Reshaping a minibinder against a MarR family transcriptional regulator

The target, a MarR family transcriptional regulator: MAAEPKARTAPAAPEAPPSPSPSPEPALARVQALPSWLLNRASARGRRLVTEALARDGMRMAHHAVLSAVADLGPVAQAELGRTTGFDPKDMVGLLNDLQAQDLVSRAPDPADRRKNAITITPAGRRRLAKLAELGDEANEALLAPLTPAERTLFVALLTRVVEGDD

The starting minibinder, 84 residues long: MSADEQAEELLERLKALLAELEKHGPNAKWATYTIKQIMKGMKNFSAEEKIMVLEVAIEVAKSALKKAEKGKSDSSSIAAFYRD

The two are predicted to dock like this:
Amino acid sequence: MAAEPKARTAPAAPEAPPSPSPSPEPALARVQALPSWLLNRASARGRRLVTEALARDGMRMAHHAVLSAVADLGPVAQAELGRTTGFDPKDMVGLLNDLQAQDLVSRAPDPADRRKNAITITPAGRRRLAKLAELGDEANEALLAPLTPAERTLFVALLTRVVEGDD
Amino acid sequence: MSADEQAEELLERLKALLAELEKHGPNAKWATYTIKQIMKGMKNFSAEEKIMVLEVAIEVAKSALKKAEKGKSDSSSIAAFYRD
């Protein structure tokens, strides 16, 4: 009657003939070549390039993201901005305060519920957003510079398919 | 069929899918924009290059349309990009 944990413990002792040694593939290099790892590296490079480009205009990525969302959704309640962007309420308050202080957004009572404020992009906000879009385009041109125009278009299409793929 | 004819046929198929996708409004906003940008980007490509891109774009449009018909939103969280 064998009561013992078979080598369920770390395989301290094989019960069968020794297995052949694993292939001498470089394990770290294999991990670094995985598509998921490559995507992470590409994302990090892209984020760095965009951050640097926006910083040349004194803008941070979070503020640019919120300003873009206000441009698309406004007039919009702050809670709806939070749900759409994923920023928590405390961060959203700070980001909107910073944008309002620069006259890039404005707040006014929501016509549908006067206890709430609706956030709207200002004319100065739209001008700033157009400039930031140019900087973002420049950063993404630099990211994709190793690719030909046809390769860039195909790359974006393939990435889109991966991002939007069926579950 | 020549490459030019094949590319034109694929383009017409993509345009039809895009028209269907546009009927779903906000649920397909990002996918609609993305497919339109792909179509702009290939304007001056060779027929062979267009075929490659169009075959992928059609699959993107089909997937987006399937999601839109189920009522799924195509929006994504901007804040998640920051968490890395």

The site has two parts. Helices 2 and 3 of the binder, with the loop between them, lie along the target's C-terminal helix and tail, from Pro149 onward. The binder's helix 4 reaches a separate patch around target Arg47, Met61 and the Thr85–Phe87 stretch. All structures here are computed, so every effect on binding is a prediction, not a measurement.

Each round makes substitutions in the binder and compares the result with the reference, the best design so far.

Round 1. Phe45→Tyr + Ser77→Asp + Phe81→Arg is likely to be detrimental to binding, relative to the starting design. In that design, loop residue Phe45 rests on target Pro149, Ala150 and Thr153, Ser77 hydrogen-bonds to the backbone of target Thr85, and Phe81 lies against target Arg47 and Met61. The variant has no reliable pose. Arg81 could be repelled by the target's Arg47, but the substitutions cannot be judged separately here.

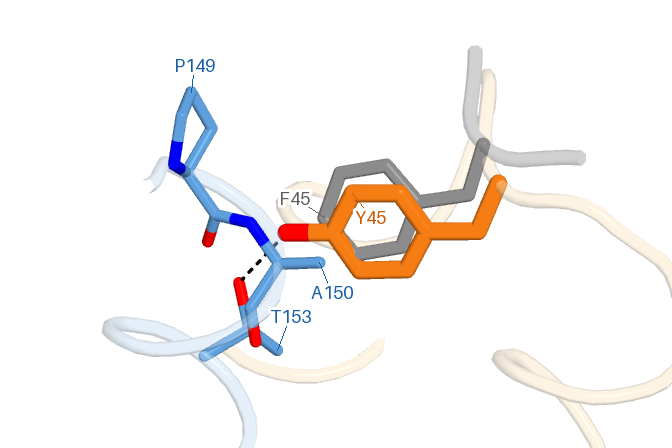
Phe45→Tyr beside target Pro149, Ala150 and Thr153, with the old side chain in gray, the new one in orange and target residues in blue. Throughout, dashed lines are the polar contacts of just the one model drawn; only those that persist from model to model count as bonds in the text.

Round 2. According to the structural model, Phe81→Gly decreases binding, and again no convincing complex forms. Glycine removes the ring that covered target Arg47 and Met61, and its flexibility may also loosen helix 4. Either effect could explain the loss. The starting design remains the reference.

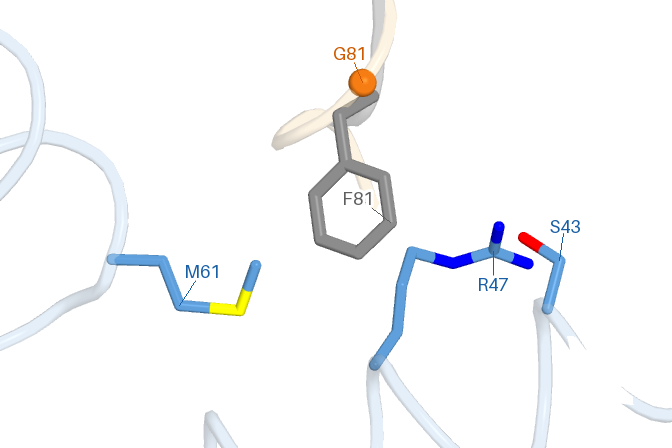
Phe81→Gly near target Ser43, Arg47 and Met61.

Round 3. Val53→Ile + Ser63→Leu + Arg83→Phe is predicted to make the binder bind better. On helix 3, Ile53 keeps valine's contacts with target Thr153 and Leu154, while Leu63 trades serine's hydrogen bonds to target Glu164 and Asp166 for packing against Glu164. Binder Lys67 now packs there too. In the final loop, Arg83 only grazed target Gly86, whereas Phe83 settles on target Ala62 and Phe87. More nonpolar contact plausibly helps, though no substitution can be singled out. This becomes the reference.

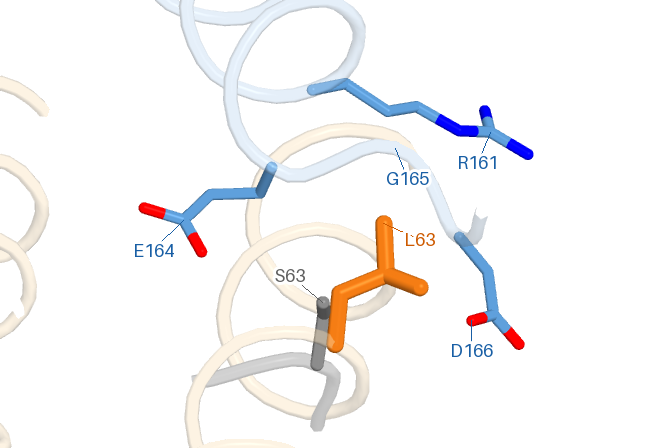
Ser63→Leu with target Arg161, Glu164, Gly165 and Asp166.

Round 4. When Val56→Phe is introduced into the reference, predicted binding declines sharply. Val56, on helix 3, nestles among target Leu154, Ala157 and Leu158, and with phenylalanine the model finds no dependable pose. The surface is hydrophobic, but it probably lacks room for a ring. Valine stays.

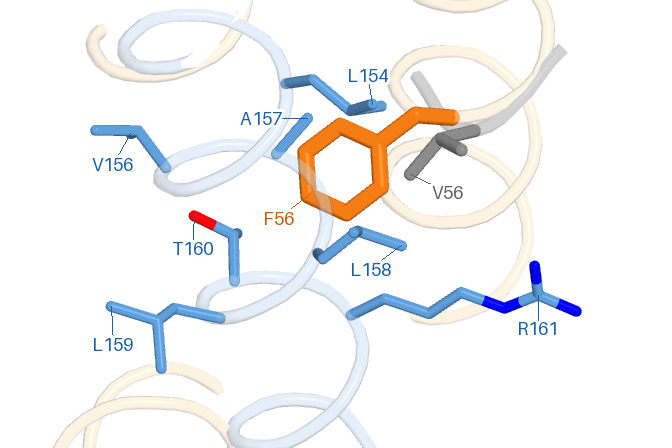
Val56→Phe laid onto the earlier design's pose, near target Leu154, Ala157, Leu158 and Arg161.

Round 5. Gly41→Leu is likely to be about neutral for binding. Glycine at this helix 2 position only brushes target Thr153, and leucine does the same. A greasy side chain seems to offer little when it finds so little surface to cover, and the reference is unchanged.

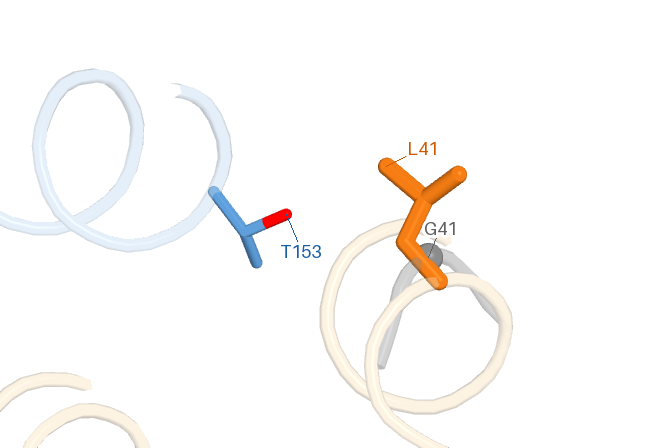
Gly41→Leu next to target Thr153.

Round 6. In the model, Ala57→Thr increases binding. Alanine at this helix 3 position has no steady contact with the target, while threonine just reaches target Ala157. Binder Ile38 also picks up target Val156. A small adjustment in how the helices sit may be responsible, since threonine's own contact looks too light to explain the gain. Thr57 is carried forward.

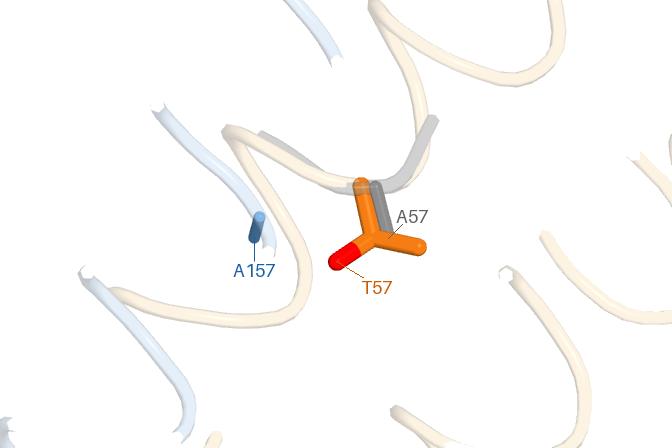
Ala57→Thr beside target Ala157.

Round 7. Val60→Ser is expected to make the binder bind far worse. On helix 3, Val60 packs against target Thr160 and Arg161. Serine keeps touching Arg161 and adds a hydrogen bond to its backbone, but loses Thr160, and binder Val56 slips off target Leu154. The new bond apparently cannot repay the lost packing, so Val60 stays.

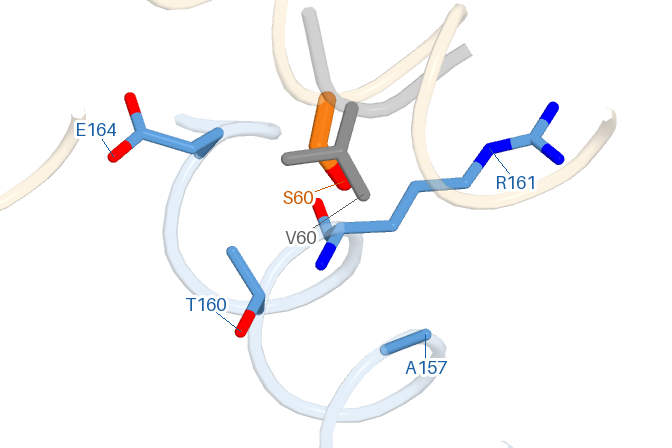
Val60→Ser among target Ala157, Thr160, Arg161 and Glu164.

Round 8. With Ser77→Phe in the reference, modeled binding declines. In the current pose, this loop serine just ahead of helix 4 only skims target Thr85, and phenylalanine skims Thr85 and Gly86. Such faint contacts do not explain the drop. Serine is retained.

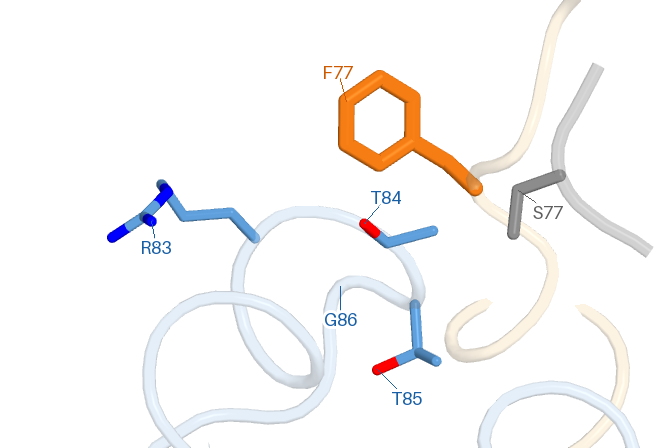
Ser77→Phe alongside target Arg83, Thr84, Thr85 and Gly86.

Round 9. Trp30→Phe + Thr34→Val + Gly41→Asp, all on helix 2, is likely to benefit binding. Phe30 keeps target Thr160 but gives up tryptophan's reach to Val163 and Glu164. Val34 meets the same Thr160 with a methyl in place of a hydroxyl, and Asp41, like glycine, hardly touches target Thr153. Elsewhere in the binder, Ile38 gains target Thr153 and Lys67 loses its hydrogen bond to the backbone of target Glu164. Helix 2 may be seated better, though the credit cannot be divided. This is the new reference.

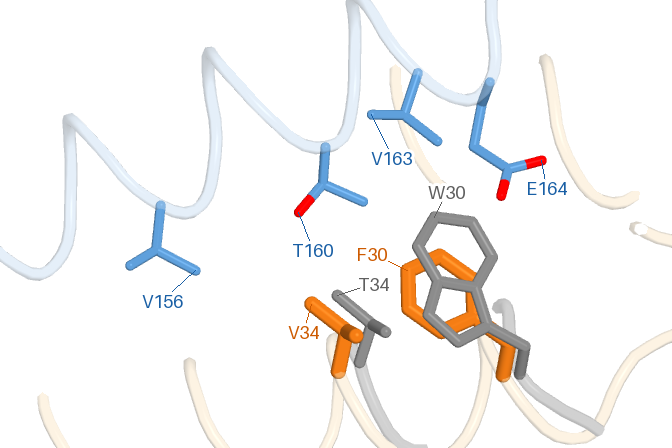
Trp30→Phe + Thr34→Val against target Val156, Thr160, Val163 and Glu164.

Round 10. According to the model, Phe30→His + Ile38→Leu + Phe83→His decreases binding. His30 leaves target Thr160 and only grazes Glu164. Leu38 preserves isoleucine's contacts with target Thr153, Val156 and Ala157. Phe83, by now just brushing target Asp91, gives way to a histidine that packs on target Phe87, and binder Lys67 regains its backbone hydrogen bond. Losing the nonpolar ring on Thr160 is a plausible cause, but it is not tested alone. The reference stands.

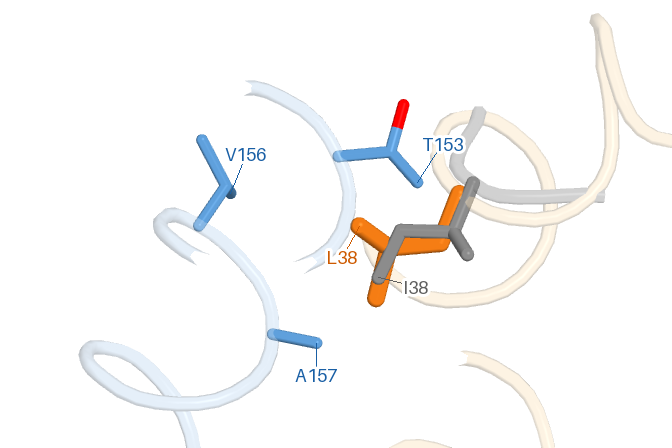
Ile38→Leu facing target Thr153, Val156 and Ala157.

Round 11. Met52→Pro + Ser77→Thr + Ile78→Val is predicted to leave binding much as it is. On helix 3, Pro52 is as marginal to target Leu154 as methionine was. Thr77 exchanges serine's hydrogen bond to target Thr85, present in this reference, for packing on Gly86. Val78 loses side-chain contact with Thr85 but keeps the backbone-to-backbone hydrogen bond, which needs no particular side chain. Binder Val56 gains target Arg161 and Phe81 regains target Met61, while Ile38 loses target Thr153. These shifts may cancel, and none of the substitutions is kept.

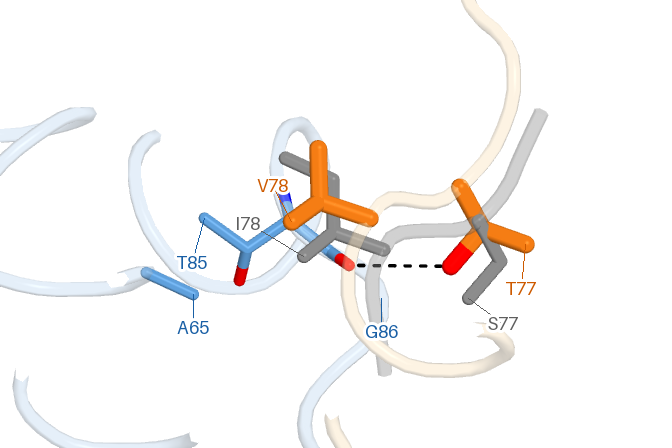
Ile78→Val + Ser77→Thr near target Ala65, Thr85 and Gly86.

Round 12. When Ile38→Glu + Ser77→Thr + Tyr82→Glu is introduced, predicted binding falls steeply, and no trustworthy pose remains. Ile38 normally covers target Thr153, Val156 and Ala157, and Tyr82 on helix 4 covers target Met61 and Ala65. Thr77 was tolerated in round 11, so suspicion falls on the glutamates, each of which would put a charge against a largely nonpolar surface. The variant is dropped.

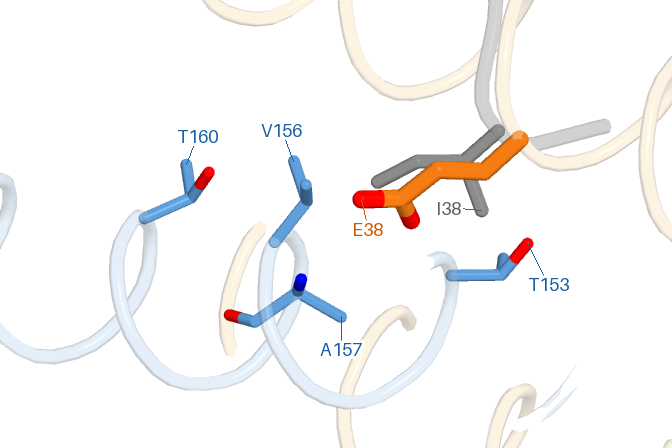
Ile38→Glu with target Thr153, Val156, Ala157 and Thr160.

Round 13. Val56→Met + Lys67→Arg + Phe81→Asn is likely to be very detrimental to binding, and the model cannot place this variant with confidence. Arginine keeps the charge that Lys67 uses in its salt bridge to target Glu164. Methionine, however, may crowd valine's niche at target Leu154, Ala157 and Leu158, and asparagine removes the ring from target Arg47. Both readings fit rounds 2 and 4, though neither is isolated here. The reference holds.

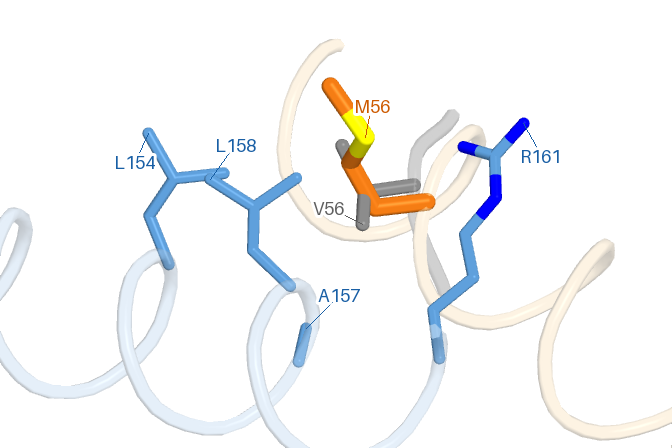
Val56→Met among target Leu154, Ala157, Leu158 and Arg161.

Round 14. In the structural model, Glu49→Asp leaves binding essentially unaffected. Both acids sit early in helix 3 and pack on target Ala150. Shortening the side chain preserves its charge and that contact, which probably explains the tie. Glu49 stays.

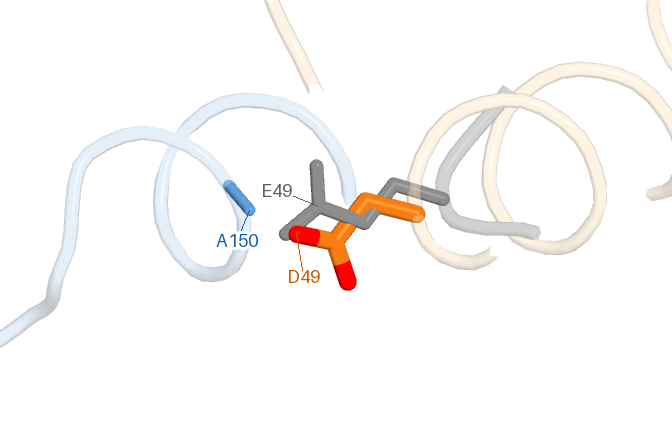
Glu49→Asp beside target Ala150.

Round 15. Lys72→Arg + Ser77→Tyr + Phe83→His is expected to make little difference to binding. At these binder loop positions, Arg72 and His83 lose light contacts with target Asp167 and Asp91, respectively. Tyr77 drops serine's hydrogen bond to target Thr85 and grazes target Asp72, and binder Ile78 loses its backbone bond to Thr85. That bond seems dispensable in this combination, and the tolerated tyrosine suggests that bulk alone does not explain round 8. Nothing is carried forward.

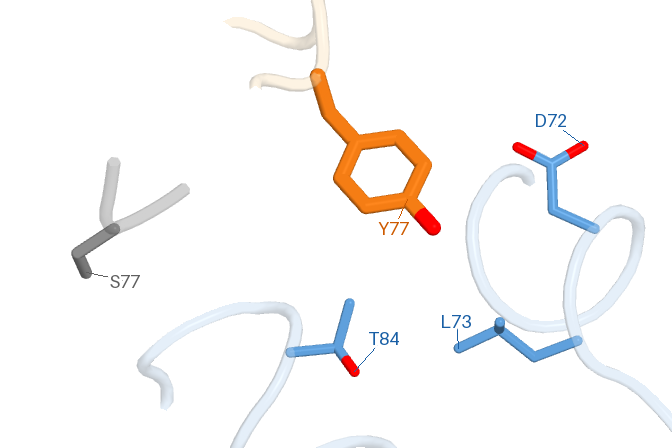
Ser77→Tyr, with the old binder laid onto the new pose, near target Asp72, Leu73 and Thr84.

Round 16. When Asp74→Ser is introduced, predicted binding holds steady. This loop aspartate has no consistent contact with the target, and serine only brushes target Glu164. The position appears too peripheral for the change to matter, so Asp74 remains.

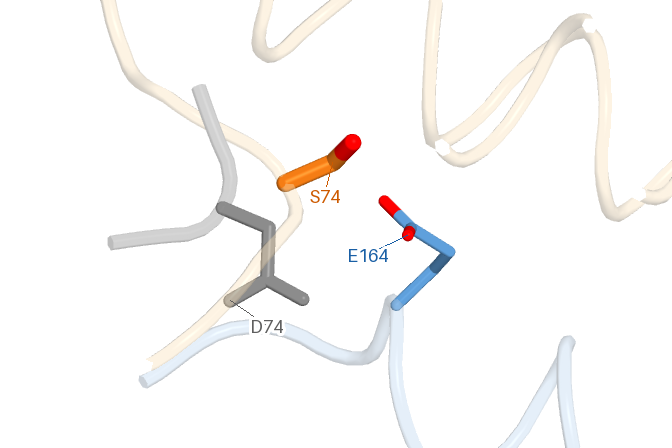
Asp74→Ser near target Glu164.

The best design is the one from round 9, carrying Trp30→Phe + Thr34→Val + Gly41→Asp + Val53→Ile + Ala57→Thr + Ser63→Leu + Arg83→Phe. It has a confidently modeled interface and is predicted to bind far better than the start.

Its sequence: MSADEQAEELLERLKALLAELEKHGPNAKFATYVIKQIMKDMKNFSAEEKIMILEVTIEVAKLALKKAEKGKSDSSSIAAFYFD

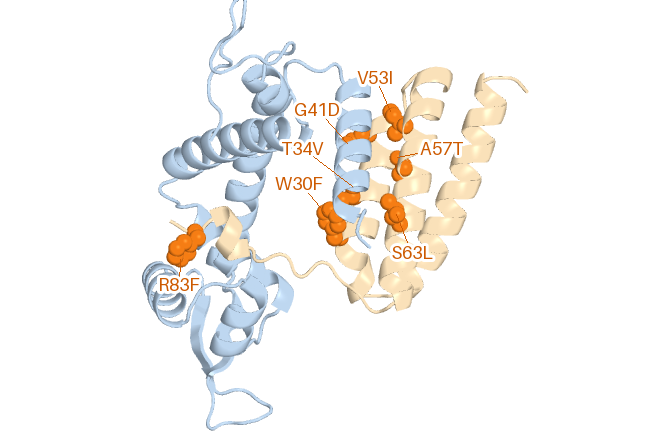
The whole final complex, with the target in pale blue, the binder in pale orange and the side chains that differ from the start as orange spheres.

The predictions favor a closely fitted, mostly nonpolar face against the target's C-terminal helix. Binder Val56 and Val60 have the clearest support: compact, branched side chains covering target Leu154 to Arg161. Around them, the best design places Phe30 and Val34 on target Thr160, Ile38 on Val156 and Ala157, Phe45 on Pro149, Ile53 on Leu154 and Leu63 on Glu164. Binder Lys67 and Lys70 meet the acidic end of the target, forming salt bridges to Glu164 and Asp167.

At the other patch, the models favor aromatic rings, with binder Phe81 on target Arg47 and Tyr82 on target Met61 and Ala65, while the backbone of binder Ile78 and Ala79 pairs with target Thr85.

The predictions argue against enlarging binder position 56, putting serine at 60, removing the ring at 81 or placing phenylalanine at 77. Less directly, they discourage acids at 38 and 82. Binder positions 41, 49 and 74 appear forgiving of the substitutions tried.